# Fitting a minibinder to a DUF4304 protein

The surface this binder covers on its target, a DUF4304 domain-containing protein from Burkholderiales, spans strands, helices and loops. Arginines and glutamates dot it, alongside an exposed tyrosine, a leucine and a loop rich in glycine and threonine.

Target sequence: MAIQIGDDVHEIFKKIAPTLRSLGFRGTGQNFRKSDNDFAFVINLQVSRSGENFFVNLGAQPTFIPAEGNAELGKLKEYECILRKRVGKDWSFHMSEEAIASLIAEISSAQASFFGDVQTMRQALAVEPPEELLRRFSSGTTQARATLHLARGAVKLGYLNVAKQLVEYGLLIAGDAATLLRADLEAVRNAS

The starting design, a helical minibinder of 63 residues: PITKKVRELRVKLTRAGASNAPQKEIDSLKKELIKLYEKGEIPNKSLLEEIFGEAEQLIKENQ

The two are predicted to dock like this:
């Protein structure tokens, strides 16, 4: 009995790729990227460790906030983005054509909603209170770490009062054992 | 400061936690971090526990 995990992965990803490209993403294989002056966006098709299924991961990285791991934007991995979201749970390599079309529609809808909301971050940092910012812009990270990311963005954009409020809240909710996170928050506080 | 490899594994662990990845994947990532601690790339156990705790907190927050 032939094992076809690699062939199934390749075929399904080839069926997904044209839609991603029509949405403006570029890539081959498993990672598809688009960016503008303010944001880099990644759609990642992740084969599970067992090889039996796959995941669809969305990553969004504001260019004015440091990424996790300091990756170049052109090589940015989804897990290096400060905002992350998984589409659905996991997906079979043995889907019917109708199921594949449904998956493609779900990816299209999820990326439009998630990346569309992220694209409002610049304006939101100028006008929204910290608790709303954290509700909107913490997907895939803890509230405490989201305060760090958003405070860094706020400092970069010149919103120093917002940055101070975010840092103070982050220091309030970060546990005493979170020494690295607390040190990073203190550094932003000292710079703002 | 921590190394690039430790930072990379931390963010992969938080992704796995946030996305309800299979426990086998989470355990494998934790095992890799424990190896880095044993090699001295994570200088003390409290920092290793901070990394694990962040993933656990993320799971709780996204429930």
């Amino acid at each position: 009995m032939a094992i076809q995990i690699g062939d199934d992965v390749h075929e399904i990803f080839k069926k997904i790729a044209p839609t991603l490209r029509s949405l403006g993403f570029r890539g081959t294989g498993q990672n598809f990227r688009k960016s503008d002056n303010d944001f880099a966006f990644v759609i990642n098709l992740q084969v599970s460790r067992s090889g039996e299924n796959f995941f669809v991961n969305l990553g969004a990285q504001p260019t004015f906030i440091p990424a996790e791991g300091n990756a170049e934007l052109g090589k940015l991995k989804e897990y290096e983005c400060i905002l992350r979201k998984r589409v659905g749970k996991d997906w079979s390599f043995h889907m019917s054509e109708e199921a594949i079309a449904s998956l493609i529609a779900e990816i299209s809808s999820a990326q439009a909603s998630f990346f569309g909301d992220v694209q409002t971050m610049r304006q939101a940092l100028a006008v929204e209170p910290p608790e709303e910012l954290l509700r909107r812009f913490s997907s895939g990270t803890t509230q405490a770490r989201a305060t760090l990311h958003l405070a860094r963005g706020a400092v970069k954009l010149g919103y120093l009062n917002v940055a101070k409020q975010l840092v103070e809240y982050g220091l309030l909710i970060a546990g005493d054992a979170a020494t690295l996170l607390r040190a990073d928050l203190e550094a932003v506080r000292n710079a703002s | 400061p921590i190394t690039k490899k430790v930072r990379e594994l931390r963010v992969k662990l938080t992704r796995a936690g946030a996305s309800n990845a299979p426990q086998k994947e989470i355990d494998s990532l934790k095992k890799e971090l424990i190896k880095l601690y044993e090699k001295g790339e994570i200088p003390n156990k409290s920092l290793l526990e901070e990394i694990f705790g962040e993933a656990e907190q993320l799971i709780k927050e996204n429930q």

Every structure and every effect on binding here is computed, not measured. Each design adds one mutation to the working design, meaning the best so far. Mutations always refer to the binder.

## The target's strands and their surroundings

Is the Arg15Phe variant a stronger binder?

Prediction: Yes, stronger. In the binder's first helix, Arg15 forms a salt bridge with target Glu78 and leans on Tyr79, but lies near the like charge of Arg86. Phenylalanine gives up the bridge and settles against target Asn57, Tyr79, Arg84 and Lys85. Broader packing and less repulsion probably outweigh the loss. Phe15 joins the working design.

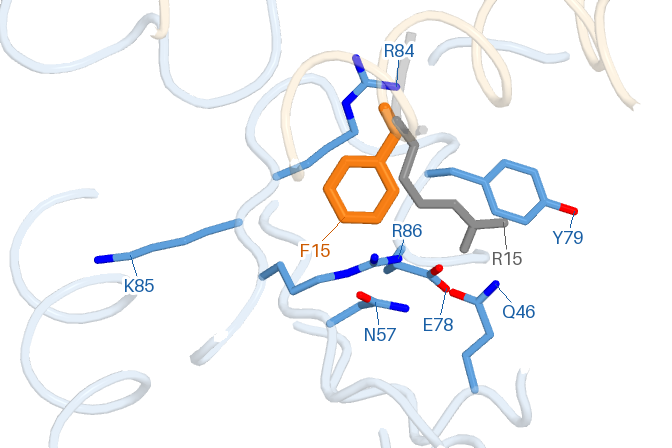
Arg15Phe, with the old side chain in gray, the new one in orange, and target residues including Asn57, Glu78, Tyr79 and Arg86 in blue. The close-ups each come from a single predicted structure, whose polar contacts are dashed; the text follows the consensus of the predictions, so the two can differ.

Is Lys24Glu predicted to strengthen or weaken binding?

Prediction: It strengthens binding. Lys24, in the binder's second helix, has no lasting partner, and glutamate only grazes target Arg49. The charges are complementary, but so faint a contact does not explain the gain. Glu24 is carried forward.

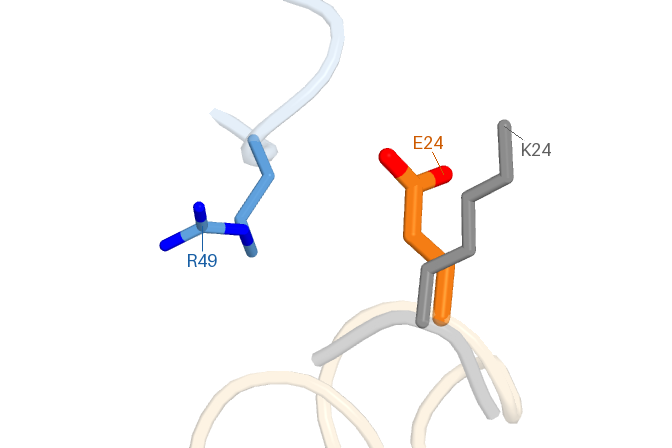
Lys24Glu, shown with target Arg49.

If the working design acquires Phe15Ala, which way does binding move?

Prediction: Sharply downward, most likely. Of the target residues the ring touches, alanine reaches only Arg84, and the backbone of binder Val11 loses its hydrogen bond to that arginine. A methyl group seems too small for this space. Phe15 stays.

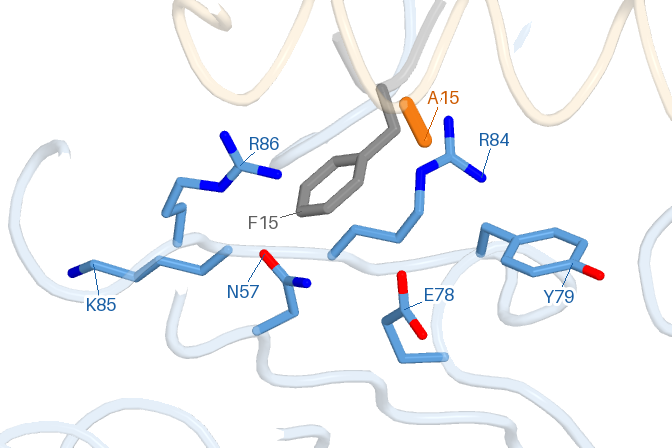
Phe15Ala, shown with target Asn57, Tyr79, Arg84 and Lys85.

What is the expected effect of Arg7Asn?

Prediction: It should enhance binding. In the first helix, binder Arg7 rests against target Gly69, whereas asparagine just brushes Glu68. Elsewhere, binder Leu58 regains contact with target Gly140. These small shifts offer no clear cause, but Asn7 is kept.

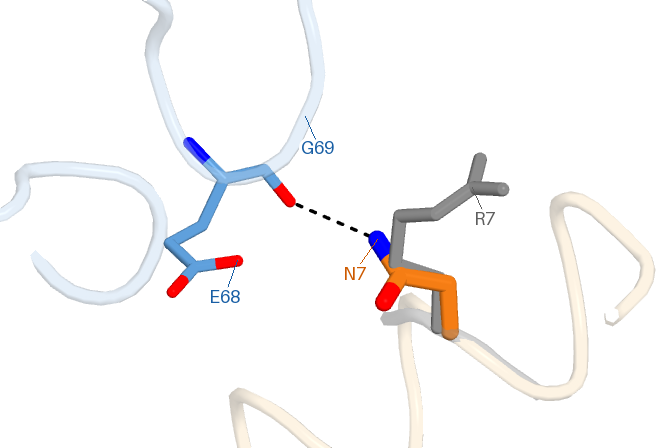
Arg7Asn, shown with target Glu68 and Gly69.

## Around target Leu180 and Arg145, and the binder's second helix

How would you characterise the effect of Ile2Leu?

Prediction: Neutral, with binding essentially unaltered. In the binder's opening loop, either side chain lies against target Leu180, as might be expected of hydrophobic isomers. Ile2 remains.

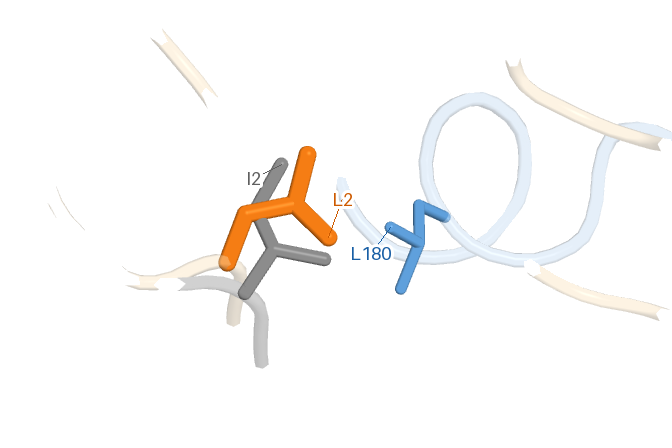
Ile2Leu, shown with target Leu180.

Does Glu54His make a stronger binder?

Prediction: No, a far weaker one. From the third helix, binder Glu54 lies along target Arg145 and forms a salt bridge with it. Histidine only skims Arg145 and Thr142. Binder Thr14, Phe15 and Gln57 also lose contacts, although binder Glu25 gains a bridge to target Arg86. Removing the negative charge opposite Arg145 is the likely problem, and Glu54 stays.

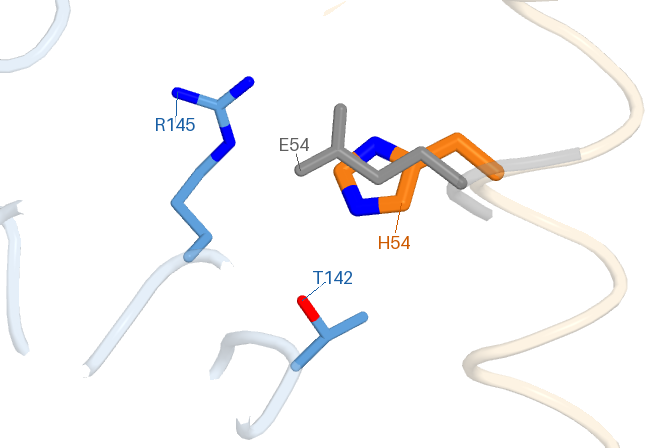
Glu54His, shown with target Thr142 and Arg145.

Should Lys31Glu strengthen or weaken binding?

Prediction: Neither; binding stays about the same. This second-helix position does not consistently reach the target with either charge. The working design keeps Lys31.

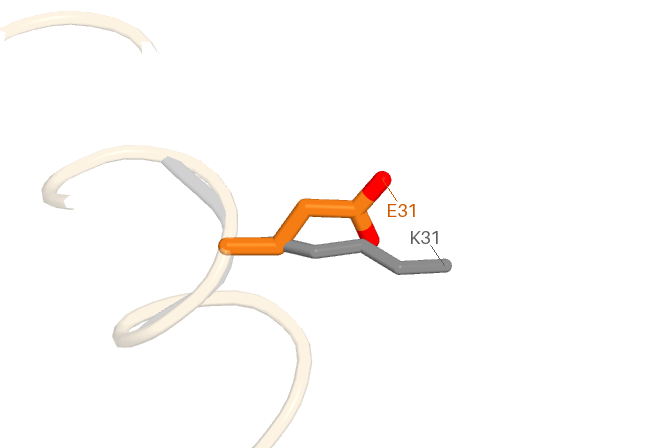
Lys31Glu, with no target residue close enough to draw.

Suppose the working design takes on Glu54Phe: where does binding go?

Prediction: Far downward, most likely. The variant cannot be placed on the target reliably, so there are no new contacts to interpret. Phenylalanine cannot form glutamate's salt bridge with target Arg145, which, together with the histidine result, suggests that the charge matters. Glu54 is retained.

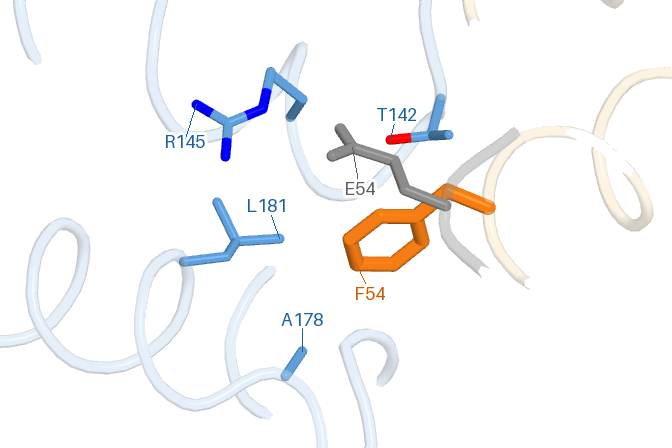
Glu54Phe, shown with target Thr142, Arg145, Ala178 and Leu181.

## The target loop around Gly140

What effect should we expect from Ser19Tyr?

Prediction: Diminished binding. Ser19, in the binder's first helix, touches target Arg86. Tyrosine spreads over Arg84, Lys85, Arg86 and Gly140, and hydrogen bonds to Ser139 and the Arg84 backbone. These added target contacts do not explain the decline, though accommodating the ring may carry a cost. Ser19 stays.

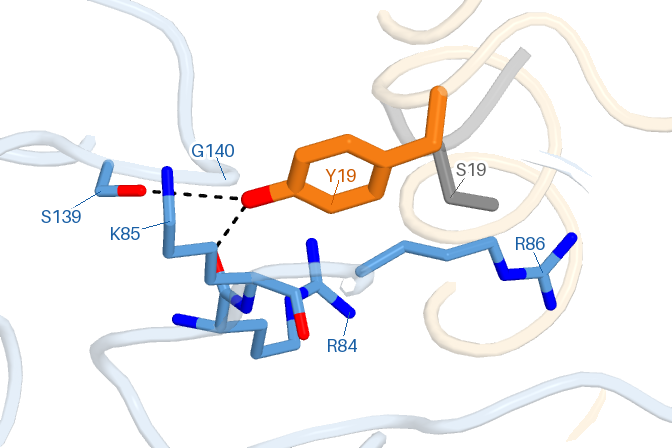
Ser19Tyr, shown with target Arg84, Lys85, Arg86, Ser139 and Gly140.

How is the effect of Leu58Ala best described?

Prediction: Favourable, as binding improves. Leu58, in the binder's third helix, presses against target Gly140, Thr141 and Thr142, while alanine scarcely reaches the threonines. Other contacts rearrange: binder Asn7 hydrogen bonds to target Glu68, binder Glu8 meets target Tyr79 as binder Phe15 leaves it, and binder Thr14 trades a hydrogen bond to target Arg84 for contact with Thr141. The smaller side chain may let the whole binder seat more comfortably. Ala58 is carried forward.

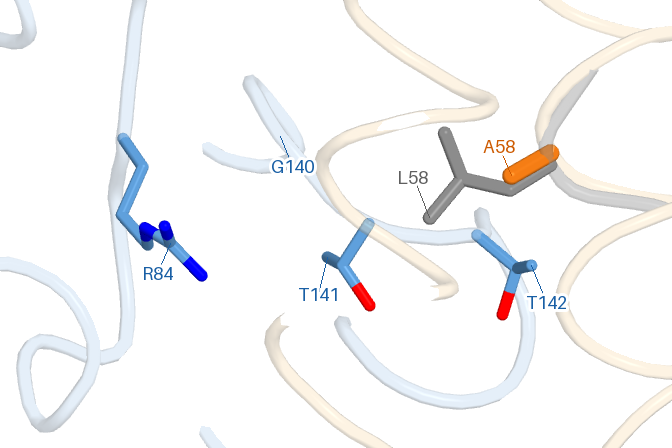
Leu58Ala, shown with target Arg84, Gly140, Thr141 and Thr142.

Is the Glu61Asp variant a stronger binder?

Prediction: No, it binds about as well. Near the end of the third helix, both acids contact target Thr142 and Gln143 and hydrogen bond to the Gln143 backbone. The shorter one apparently reaches far enough. Glu61 remains.

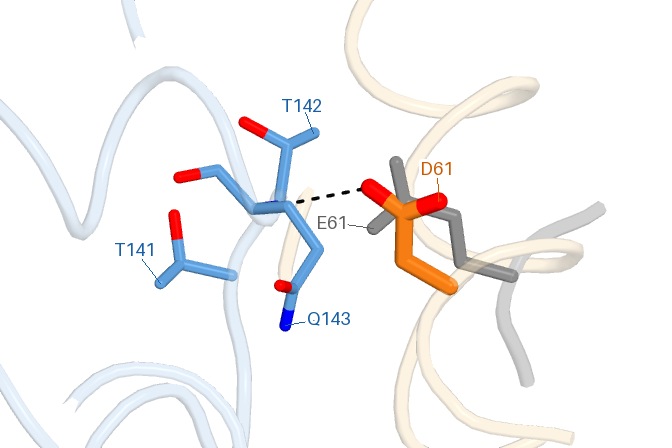
Glu61Asp, shown with target Thr141, Thr142 and Gln143.

## Along the binder's first and second helices

Is Lys4Thr predicted to strengthen or weaken binding?

Prediction: Neither; binding is much the same. Early in the first helix, neither lysine nor threonine holds a stable contact with the target. Lys4 stays.

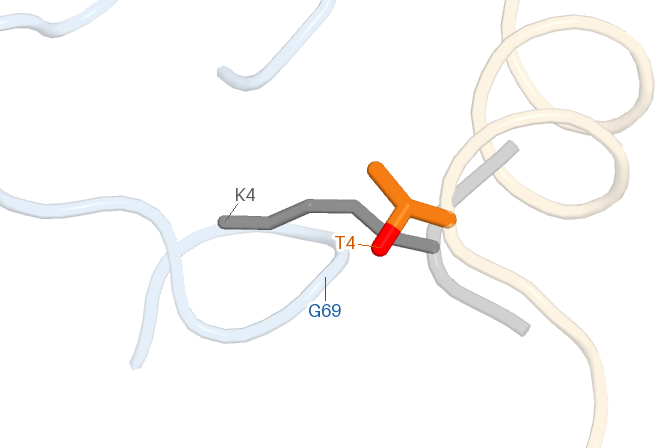
Lys4Thr, shown with target Gly69.

If Glu24Lys enters the working design, which way does binding move?

Prediction: Probably nowhere. Binder Glu24 only brushes target Arg49 and Ser50, and lysine has no regular partner. Undoing the earlier gain thus has no clear cost, which suggests that its benefit depends on the rest of the sequence. Glu24 remains.

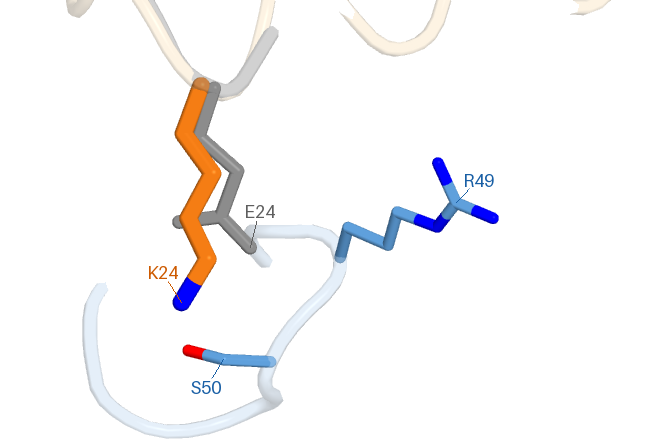
Glu24Lys, shown with target Arg49 and Ser50.

What is Phe15Asn expected to do?

Prediction: It should diminish binding. The ring now lies against target Asn57, Arg84, Lys85, Arg86 and Gly140. Asparagine keeps only Arg84, though it adds a hydrogen bond there, and binder Asn7, Val11 and Glu25 all lose hydrogen bonds. As with alanine, a smaller side chain seems unable to replace the ring's broad nonpolar face. Phe15 stays.

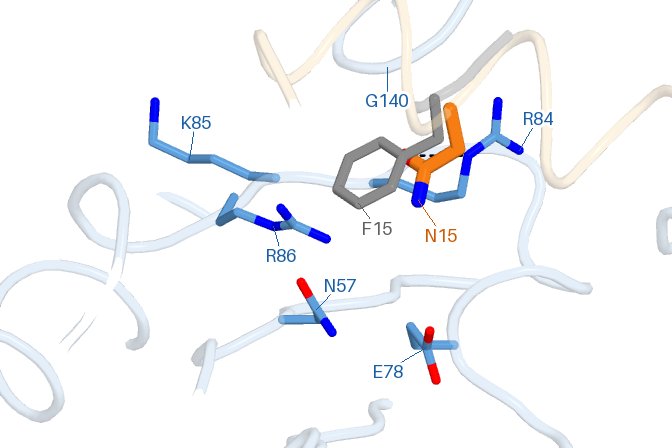
Phe15Asn, shown with target Asn57, Arg84, Lys85, Arg86 and Gly140.

How would you characterise Pro22Tyr?

Prediction: Neutral, with binding little changed. In the loop between these helices, proline contacts target Phe55, while tyrosine reaches Lys89 and Asp90 instead. The binder's Asn20 backbone gains a hydrogen bond to target Lys89, but binder Asn7 and Val11 lose theirs, so the changes may cancel. Pro22 is retained.

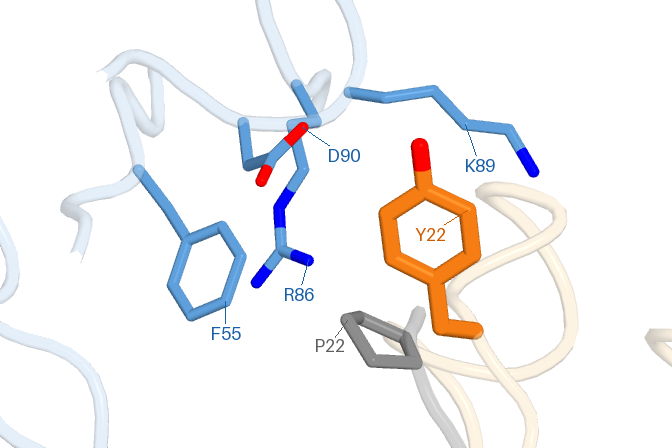
Pro22Tyr, shown with target Phe55, Arg86, Lys89 and Asp90.

Does Glu32Gln give a stronger binder?

Prediction: No, a comparable one. Glu32, in the binder's second helix, forms a salt bridge with target Arg49, and glutamine makes no lasting contact. This bridge seems to contribute little, as is common when water competes for the charges. Glu32 stays.

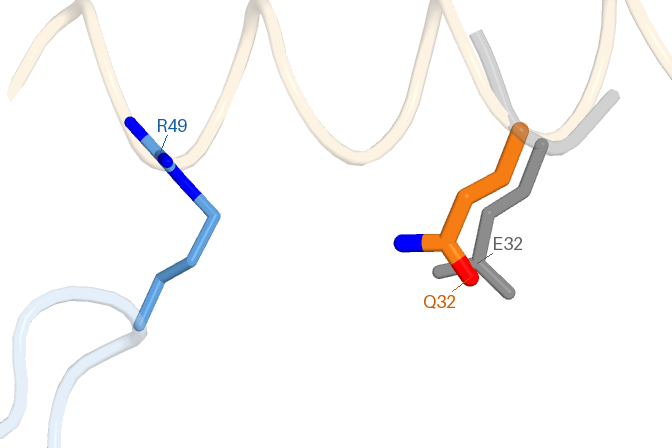
Glu32Gln, shown with target Arg49.

Should Val11Leu strengthen or weaken binding?

Prediction: Neither; binding holds about level. From the first helix, both residues nestle against target Glu68 and Tyr79 and hydrogen bond through their backbone to Arg84. The extra carbon appears to fit without adding much. Val11 remains.

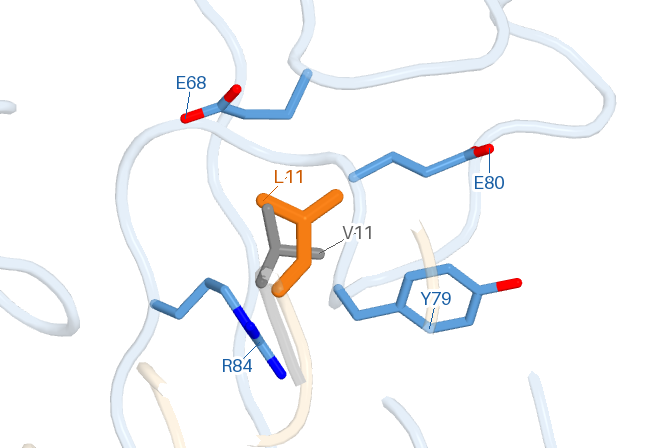
Val11Leu, shown with target Glu68, Tyr79, Glu80 and Arg84.

If the working design acquires Glu24Arg, where does binding go?

Prediction: It probably stays flat. Glutamate's glancing contacts with target Arg49 and Ser50 disappear, and arginine finds no steady replacement. As with the return to lysine, charge here seems to matter little in this sequence. Glu24 stays.

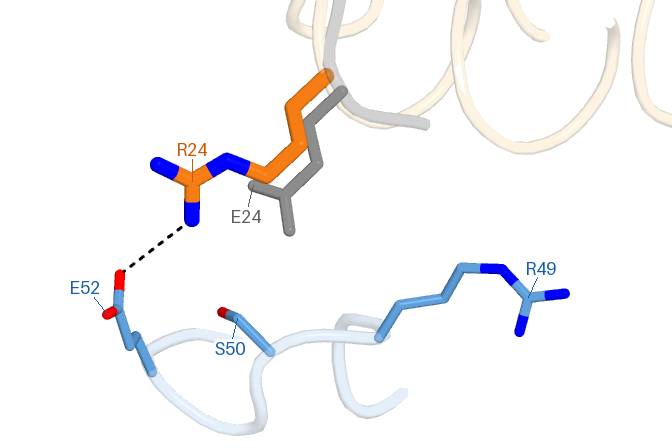
Glu24Arg, shown with target Arg49, Ser50 and Glu52.

## The whole interface

The best design combines Arg7Asn, Arg15Phe, Lys24Glu and Leu58Ala. It is predicted to bind far better than the start, and its interface is modelled with confidence.

Its sequence: PITKKVNELRVKLTFAGASNAPQEEIDSLKKELIKLYEKGEIPNKSLLEEIFGEAEQAIKENQ

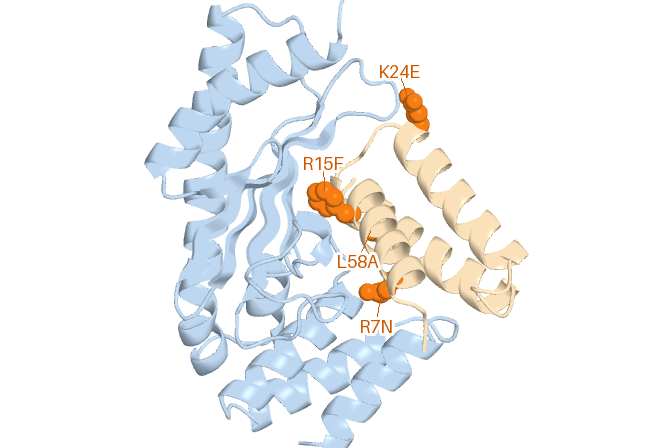
The final complex, with the target in pale blue, the binder in pale orange and side chains that differ from the start as orange spheres.

The predictions chiefly favour an aromatic ring at binder position 15, against target Asn57 and the strand from Arg84 to Arg86, and an acid at position 54, opposite target Arg145. Elsewhere they prefer compact side chains: alanine over leucine at 58, serine over tyrosine at 19, and asparagine over arginine at 7.

Either valine or leucine suits binder position 11, and either acid suits 61. Positions 2, 4, 22, 31 and 32 tolerate the substitutions tried, while glutamate at 24 helps early but later appears dispensable. Binder Arg10 pairs with target Glu68, and binder Glu50 hydrogen bonds to the backbone of target Thr179 and Leu180, but no mutation tests their importance.

The changes to avoid, according to the predictions, are shrinking Phe15, replacing Glu54 with a residue that lacks its negative charge, and placing bulky side chains at 19 or 58 beside the target's Gly140 loop, even when they add contacts.